# Design review: a helical minibinder for a bacterial anti-sigma factor antagonist

The binder covers a surface of the anti-sigma factor antagonist formed mainly by two helical stretches and their neighbouring loops. One stretch mixes nonpolar side chains with arginines and lysines, and the other is largely hydrophobic. The binder, 82 residues long, lays two helices across them. All structures and outcomes here are model predictions, and none has been checked by experiment.

Target sequence: MEIITREQNSLQIISLKGRLDASTAPQLQTNFEGNIVLGNRFFILNCQGVDYVSSGGLRVLLIMTKKVRALAGGLVLSNLHPFVEDLLTMAGFNKVIPTVASEEEAINLLTKGETK

Starting binder sequence: SPEPSEEEIEEEIEDAKFEEKIDKAFKEKQELEEELEELKKEEEESGDGDTEELEEVKKKLRELNMEIAQKMIEIFLESEDD

Modelled complex:
């Protein structure tokens, strides 16, 4: 799995390419934990390159979500393939992890949460 | 390097407890998921993995992934309960 991270507007945009499953999820979790150590708290996971998500991948997404919420941060998924998005919705993950169609919408969602 | 506060240590303990519960739920089905993934791979490679057999394996994988995901969401929601 390829992971490319960039910063925009004090948000960390993590672009994923490949499968997100039990064998690849540790790479994502390590990247995320490094960002937390650096003080980053707001993340966009761009899933345009993600063609498969297993329960092992979903496990890591929940762990990441729990962590950012405990730190008063945020995590948003963007650019999900329809079949992946349908799986997440049927499982009820849409109640836990915000999903949007684009990085622009994800940025708006996370910066809107900063305004009171 | 600054030492973690008592509050930070307690938060790390709570994170570890949450991860342990999630891992337990995930591991209960992990062996079955791995078995189904192996069957899916064999069906795709054999060329005799006809549409019906391959679709049955994919269906079982989707159902198993759904079951595990719903359990993990339940654990997550319980941990967020105020």
């Amino acid at each position: 799995m390829e992971i490319i991270t960039r910063e925009q507007n004090s948000l960390q945009i993590i672009s994923l390419k490949g499968r997100l499953d039990a064998s690849t999820a540790p790479q994502l979790q390590t990247n995320f934990e490094g960002n937390i150590v650096l003080g980053n708290r707001f993340f966009i996971l761009n899933c345009q390159g993600v063609d498969y998500v297993s329960s092992g991948g979903l496990r890591v997404l929940l762990i990441m979500t729990k962590k950012v919420r405990a730190l008063a941060g945020g995590l948003v998924l963007s650019n999900l393939h329809p079949f992946v998005e349908d799986l997440l919705t049927m499982a009820g993950f849409n109640k836990v992890i915000p999903t949007v169609a684009s990085e622009e919408e994800a940025i708006n969602l996370l910066t809107k949460g900063e305004t009171k | 390097s600054p030492e973690p506060s008592e509050e930070e240590i307690e938060e790390e303990i709570e994170d570890a407890k949450f991860e342990e519960k999630i891992d337990k739920a995930f591991k209960e089905k992990q062996e079955l998921e791995e078995e189904l993934e192996e069957l899916k791979k064999e069906e795709e490679e054999s060329g005799d993995g006809d549409t019906e057999e391959l679709e049955e394996v994919k269906k079982k994988l989707r159902e198993l992934n759904m079951e595990i995901a719903q359990k993990m969401i339940e654990i997550f929601l319980e941990s967020e309960d105020d």

Every change is made in the binder. Each mutant is compared with the parent sequence, meaning the best design up to that point.

Mutant 1. Phenylalanine 76, in the second helix, is changed to lysine. Its ring lies against target Leu62, Thr65, Lys66, Arg69 and Val96. Computed binding goes down, and the mutant has no reliable placement on the target. Lysine probably gives up broad nonpolar packing while bringing a positive charge near two basic target residues.

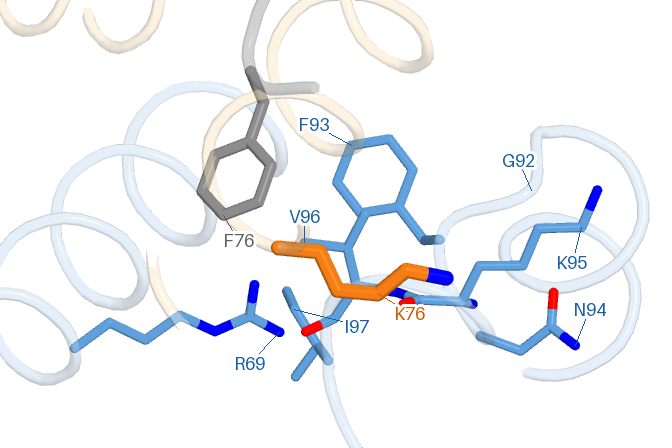
Phenylalanine 76 to lysine, overlaid on the parent pose near target Arg69, Phe93 and Val96, with the old side chain gray, the new one orange and target residues blue. In every panel, a dashed line is a polar contact in that particular model; the text follows the consensus of the predictions, so the two can differ.

Mutant 2. The changes are glutamate 19 to phenylalanine, isoleucine 68 to valine and glutamate 80 to arginine. Glu19 rests on target Ile63, Ile68 touches target Ser55, and Glu80 forms a salt bridge with target Lys66. Predicted affinity is much lower, and the binding position becomes uncertain. Charge reversal beside Lys66 is a plausible cause, though the three effects cannot be separated.

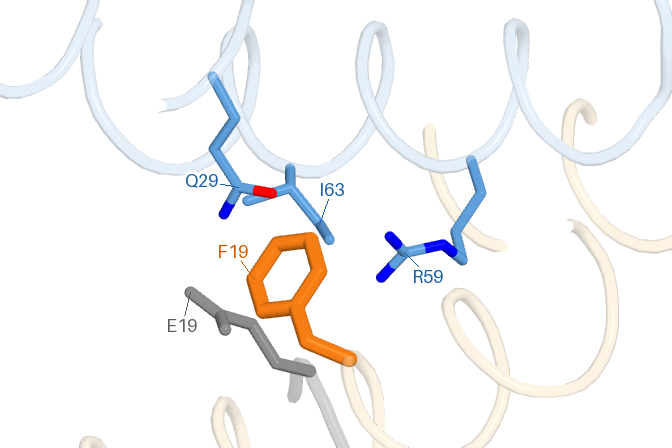
Glutamate 19 to phenylalanine, overlaid on the parent pose, with target Gln29, Arg59 and Ile63.

Mutant 3. Phenylalanine 18 becomes methionine and asparagine 65 becomes histidine. Phe18, in the first helix, covers target Leu62, Ile63 and Lys66. Asn65, in the second, touches target Ser54 and hydrogen bonds to the backbone of Ser55. The pair is predicted to be highly damaging, leaving no dependable pose. Histidine may fit poorly against the serines, or methionine may be too flexible a substitute for the ring.

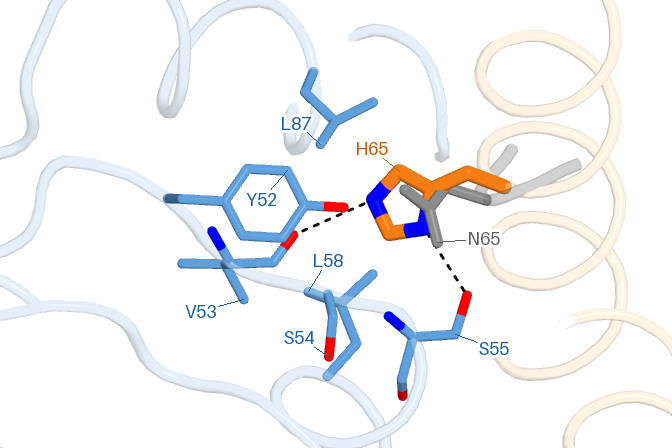
Asparagine 65 to histidine, with target Tyr52, Ser54, Ser55 and Leu87.

Mutant 4. This mutant combines phenylalanine 18 to tyrosine, methionine 66 to aspartate and phenylalanine 76 to methionine. The two rings share target Leu62 and Lys66, while Met66 lies on target Met90 and Ala91. Computed binding falls steeply, with no clear docking position. A carboxylate on a nonpolar patch and the loss of the Phe76 ring could each contribute.

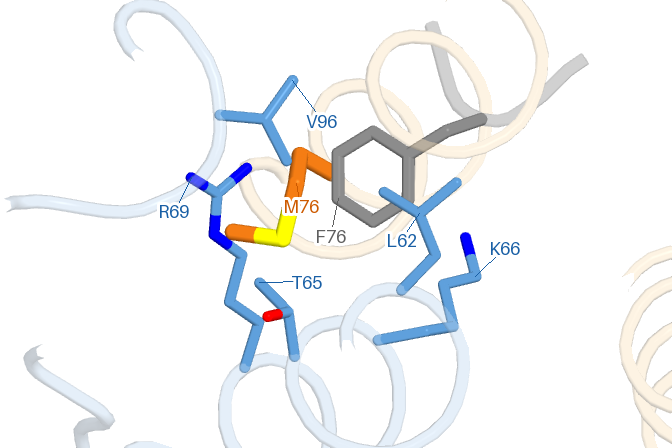
Phenylalanine 76 to methionine, overlaid on the parent pose, with target Leu62, Thr65, Lys66, Arg69 and Val96.

Mutant 5. Three second-helix residues change: methionine 66 to isoleucine, phenylalanine 76 to valine and glutamate 80 to isoleucine. The originals supply, respectively, contact with target Met90 and Ala91, packing between target Leu62 and Val96, and the salt bridge to target Lys66. The set is predicted to diminish binding greatly, and no trustworthy complex emerges. Valine is probably too short to replace the ring, and isoleucine cannot pair with a lysine's charge.

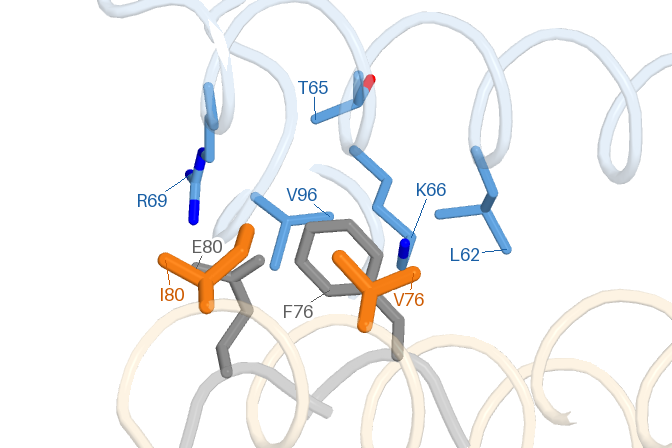
Phenylalanine 76 to valine and glutamate 80 to isoleucine, with target Leu62, Lys66, Arg69 and Val96.

Mutant 6. The changes are phenylalanine 26 to leucine, alanine 69 to isoleucine and methionine 72 to asparagine. Phe26 lies over target Ser55, Gly56 and Arg59. Ala69 grazes target Leu58, Ala91 and Phe93, and Met72 meets target Ser55, Leu58 and Arg59. Predicted affinity is far lower and the pose is unresolved. Crowding at position 69, polarity at 72 and a missing flat ring at 26 are all possible causes.

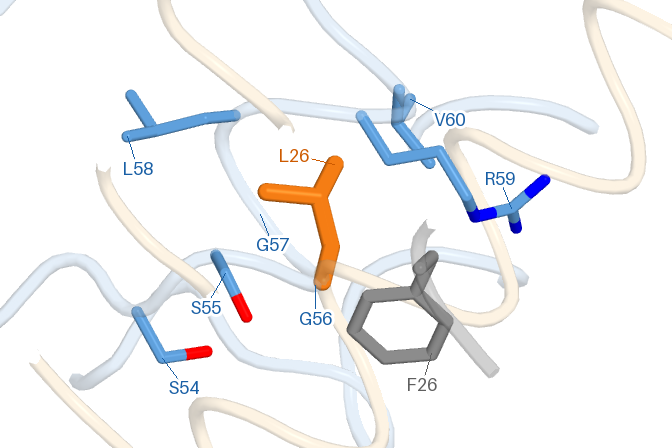
Phenylalanine 26 to leucine, overlaid on the parent pose, with target Ser55, Gly56 and Arg59.

Mutant 7. Isoleucine 22, which touches target Arg59, is changed to valine, and isoleucine 73, which touches target Gly92 and Phe93, to leucine. Both together are predicted to be tolerated, and the parent sequence stays. Val22 still reaches Arg59, while Leu73 trades Phe93 for target Val96. Elsewhere, binder Glu33, Asn65 and Gln70 lose contacts with target Ser55, Ser54 and Ala91, respectively. These similar side chains seem to preserve enough nonpolar packing.

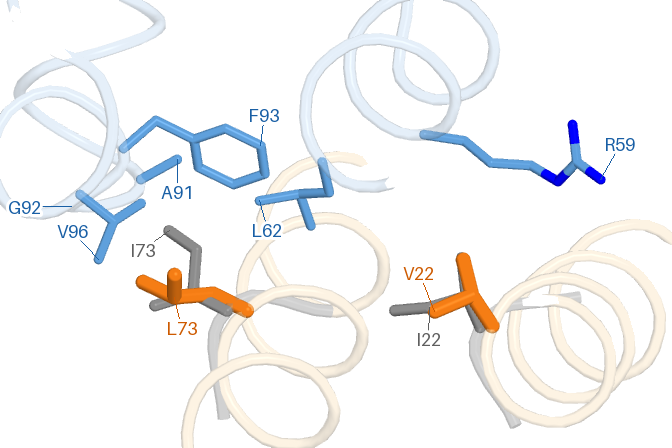
Isoleucine 73 to leucine and isoleucine 22 to valine, with target Arg59, Gly92, Phe93 and Val96.

Mutant 8. Phenylalanine 18 to valine is paired with isoleucine 73 to leucine. The old residues contact target Leu62, Ile63 and Lys66, and target Gly92 and Phe93, respectively. Computed binding holds about level, so neither change is kept. Val18 reaches only Lys66, whereas Leu73 adds target Val96 to its contacts. Binder Asp15 loses its salt bridge to target Lys67, and binder Ile22 and Gln70 lose packing. The ring at 18 appears dispensable here, although Leu73 may be compensating.

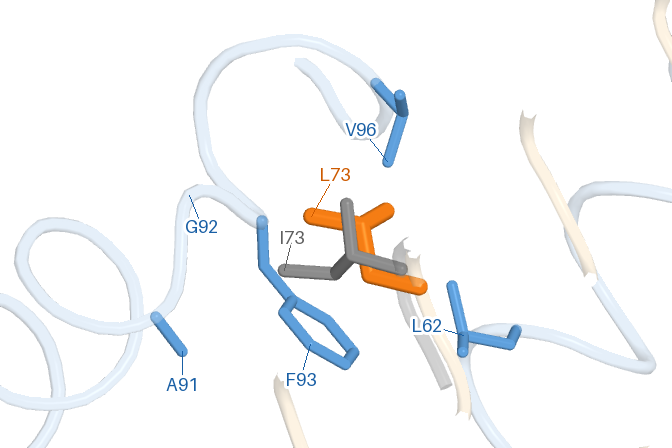
Isoleucine 73 to leucine, with target Gly92, Phe93 and Val96.

Mutant 9. Asparagine 65, which touches target Ser54 and hydrogen bonds to the Ser55 backbone, is changed to leucine. Computed binding goes up, and this becomes the parent sequence. Leu65 packs against both serines and target Leu87. Binder Glu33 gains a hydrogen bond to the Ser55 backbone, Glu37 pairs with target Arg19, and Phe26 reaches target Ala22, while Met72 leaves Ser55. The likely benefit is a hydrophobic link to Leu87, with Glu33 taking over the backbone bond.

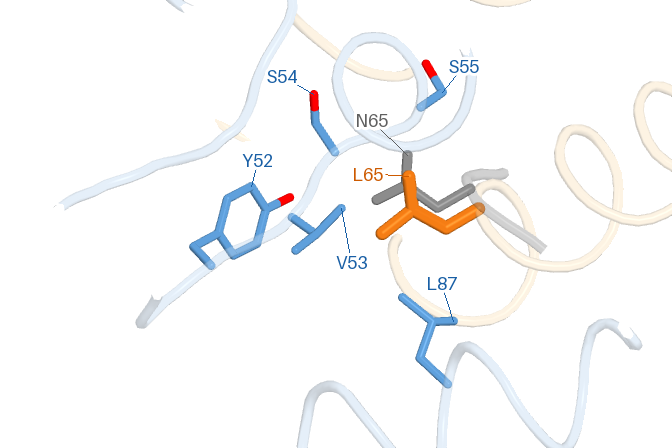
Asparagine 65 to leucine, with target Ser54, Ser55 and Leu87.

Mutant 10. The changes are phenylalanine 18 to glutamate, methionine 66 to leucine and phenylalanine 76 to methionine. The rings flank target Leu62 and Lys66, and Met66 rests on target Met90 and Ala91. The combination is predicted to be severely damaging, with no credible bound arrangement. Removing both rings probably uncovers Leu62, and the charge at 18 may add to the cost.

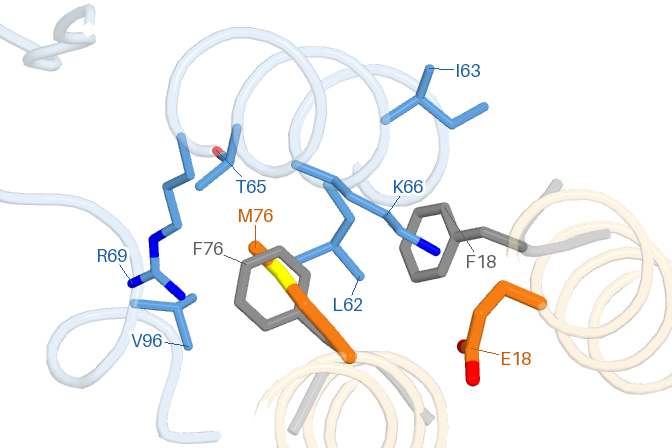
Phenylalanine 76 to methionine and phenylalanine 18 to glutamate, with target Leu62, Ile63, Lys66 and Val96.

Mutant 11. Phenylalanine 26 becomes tyrosine and methionine 66 becomes valine. Phe26 touches target Ala22, Ser55, Gly56 and Arg59, and Met66 touches target Met90 and Ala91. Predicted affinity is higher, and both changes enter the parent sequence. Tyr26 keeps all its partners except Ala22, Val66 keeps only Met90, and the salt bridge from binder Glu37 to target Arg19 disappears. The contacts do not explain the gain, and neither change can be credited alone.

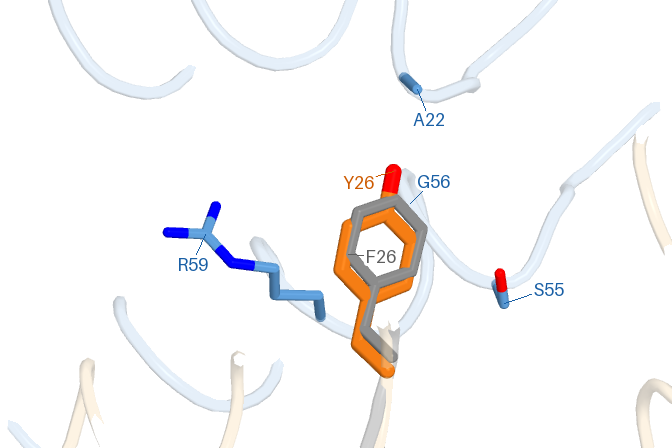
Phenylalanine 26 to tyrosine, with target Ala22, Ser55, Gly56 and Arg59.

Mutant 12. Arginine 62, which lies against target Leu87, is changed to glutamine, and valine 66, against target Met90, to alanine. Predicted affinity is essentially unchanged, and the parent sequence is retained. Gln62 touches target Phe83, Leu87 and Met90, while Ala66 touches Met90 and Ala91. The wider reach of glutamine may offset the smaller side chain at 66.

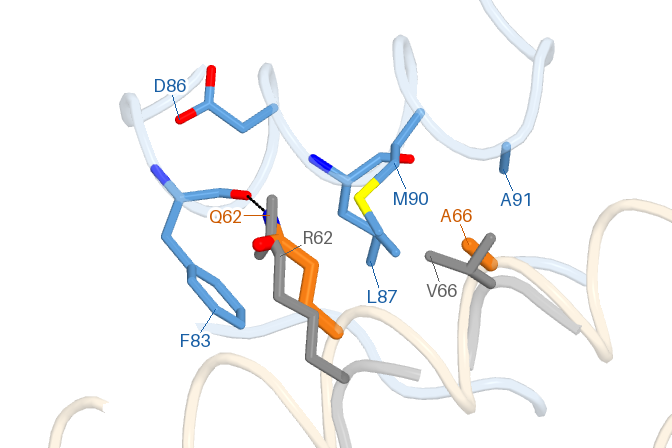
Arginine 62 to glutamine and valine 66 to alanine, with target Phe83, Leu87, Met90 and Ala91.

Mutant 13. This mutant carries glutamate 19 to glycine, alanine 69 to glycine and glutamine 70 to glutamate. Glu19 touches target Ile63 and Ala69 touches target Phe93. Gln70 rests on target Ala91 and hydrogen bonds to the backbone of target Met90. Computed binding goes down sharply. Gly19 has no lasting contact, Gly69 only brushes the target, and Glu70 keeps Ala91 but loses the hydrogen bond. The salt bridge from binder Asp15 to target Lys67 also goes. Glutamate cannot donate to a backbone carbonyl as glutamine can, and the glycines may loosen both helices.

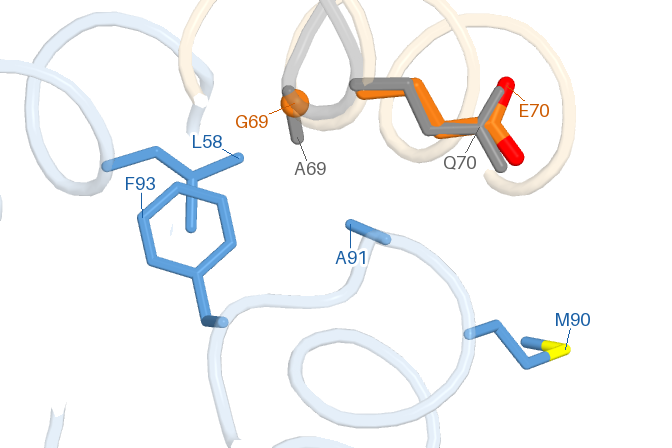
Alanine 69 to glycine and glutamine 70 to glutamate, with target Leu58, Met90, Ala91 and Phe93.

Mutant 14. The changes are arginine 62 to glutamine, isoleucine 73 to leucine and aspartate 81 to glutamine. Arg62 touches target Leu87, Ile73 touches target Gly92 and Phe93, and Asp81 sits in a loop with no stable target contact. The trio is predicted to boost binding and is carried forward as the parent sequence. Gln62 now lies on target Met90, Leu73 adds target Val96, and Gln81 remains free. Fuller packing at 73 may help, but Leu73 and Gln62 each appear earlier in neutral mutants, so the gain belongs to the combination.

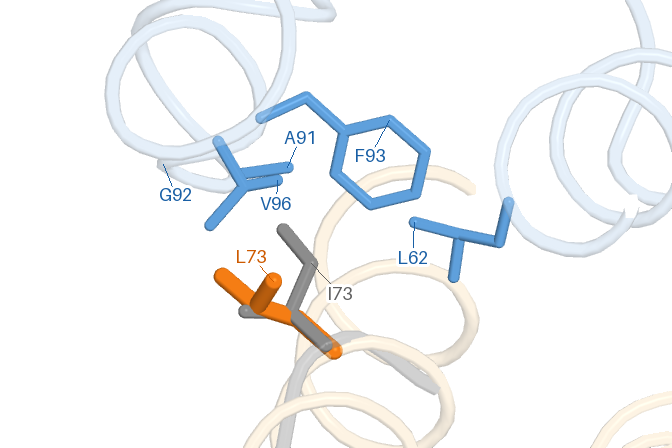
Isoleucine 73 to leucine, with target Leu62, Gly92, Phe93 and Val96.

Mutant 15. Valine 66 to alanine is combined with glutamate 80 to leucine. Val66 packs against target Met90, and in this parent Glu80 bridges to both target Lys66 and Arg69. Predicted affinity is much lower. Ala66 scarcely reaches Met90 and Leu80 makes no persistent contact. Binder Glu37 also loses target Tyr52, and Leu65 loses target Ser54. Since Ala66 is tolerated in mutant 12, the lost salt bridges are the likelier cause, though the backgrounds differ.

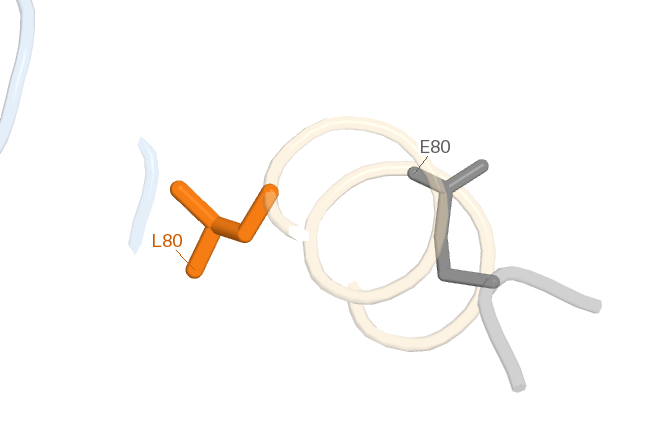
Glutamate 80 to leucine, with the parent binder overlaid on the mutant pose and no target residue near enough to draw.

Mutant 16. Leucine 61 becomes valine and phenylalanine 76 becomes glutamine. Leu61 only skims target Tyr52, while Phe76 contacts target Leu62, Thr65, Lys66, Arg69 and Val96. The pair is predicted to diminish binding heavily, and the binder has no well-defined position. Loss of the ring is the probable reason, consistent with every other replacement at 76.

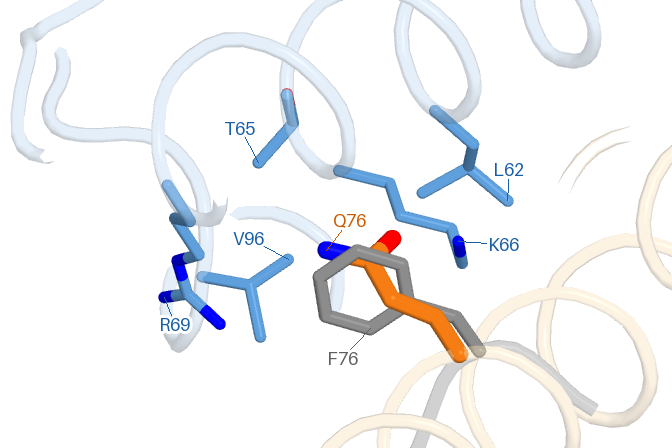
Phenylalanine 76 to glutamine, with target Leu62, Thr65, Lys66, Arg69 and Val96.

Mutant 17. Glutamate 37 and valine 66 are both changed to alanine. Glu37 packs against and hydrogen bonds to target Tyr52, and Val66 touches target Met90. Computed binding goes down. Ala37 hardly reaches Tyr52, while Ala66 keeps Met90. Binder Gln62 gains a hydrogen bond to the backbone of target Phe83, but Glu80 loses its salt bridge to target Lys66. The missing Tyr52 interaction may account for the decline, though Ala66 could share in it.

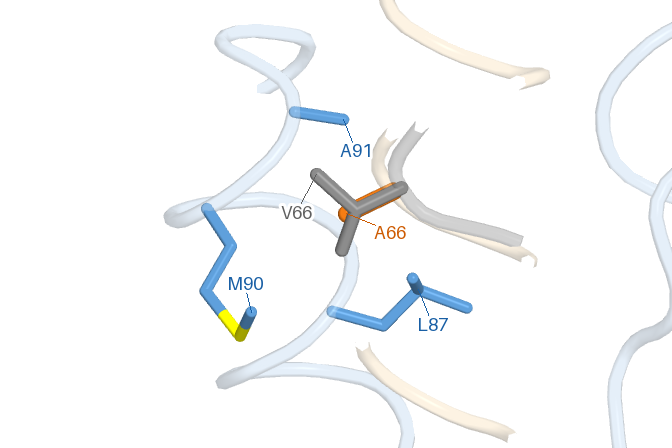
Valine 66 to alanine, with target Leu87, Met90 and Ala91.

Mutant 18. Methionine 72, which lies against target Leu58 and Arg59, is changed to glutamate. This single change is predicted to be very damaging, leaving no convincing pose. Despite the nearby arginine, the site appears to need nonpolar packing, and burying a carboxylate against Leu58 is probably costly.

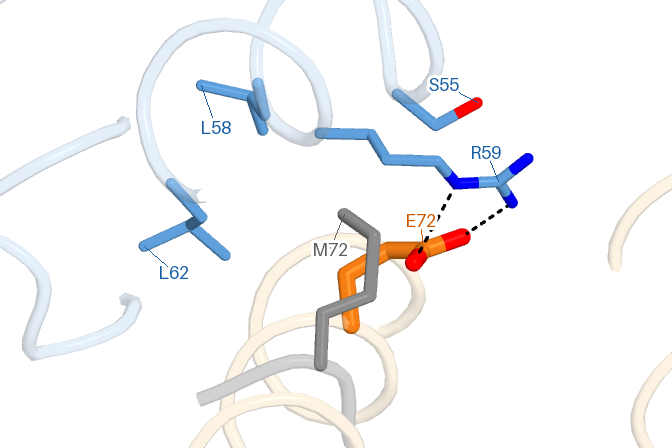
Methionine 72 to glutamate, with target Ser55, Leu58, Arg59 and Leu62.

The best design overall is mutant 14, which carries Tyr26, Gln62, Leu65, Val66, Leu73 and Gln81. Its predicted affinity is far higher than that of the starting binder, and its interface is modelled with confidence.

Final binder sequence: SPEPSEEEIEEEIEDAKFEEKIDKAYKEKQELEEELEELKKEEEESGDGDTEELEEVKKKLQELLVEIAQKMLEIFLESEQD

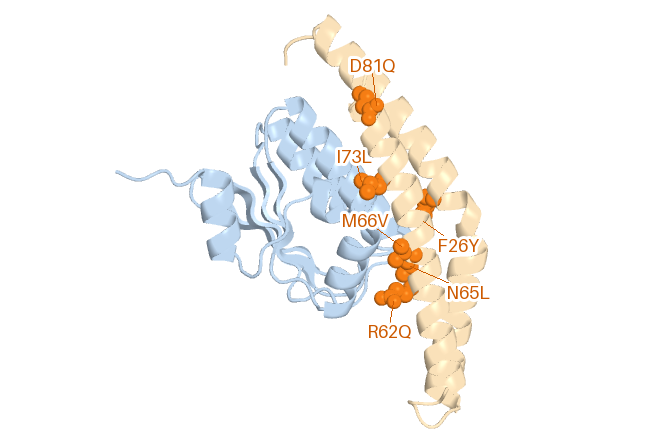
The final complex, with the target pale blue, the binder pale orange and side chains that differ from the start shown as orange spheres.

The predictions favor a nonpolar core on the binder's second helix. The clearest evidence comes from single changes: Phe76 between target Leu62 and Val96, Met72 against target Leu58 and Arg59, and Leu65 reaching target Leu87. Around these, the favored design has a small hydrophobic Val66 on target Met90, Ala69 and Leu73 on target Phe93, and an aromatic Tyr26 over target Gly56. Binder positions 18 and 22 appear more forgiving, each accepting valine alongside Leu73.

At the rim, the predictions favor acidic binder residues facing the target's basic ones: Glu80 with Lys66 and Arg69, Asp15 with Lys67, and Asp23 with Arg59. Hydrogen bonds from binder Glu33, Glu37 and Gln70 to target Ser55, Tyr52 and Met90 complete the modelled interface, although none of these rim residues is varied alone. The predictions argue against charge at binder positions 72 and 76 and against replacing the Phe76 ring. Less firmly, they disfavor removing the acid at 80 or putting glycine in the contact helices.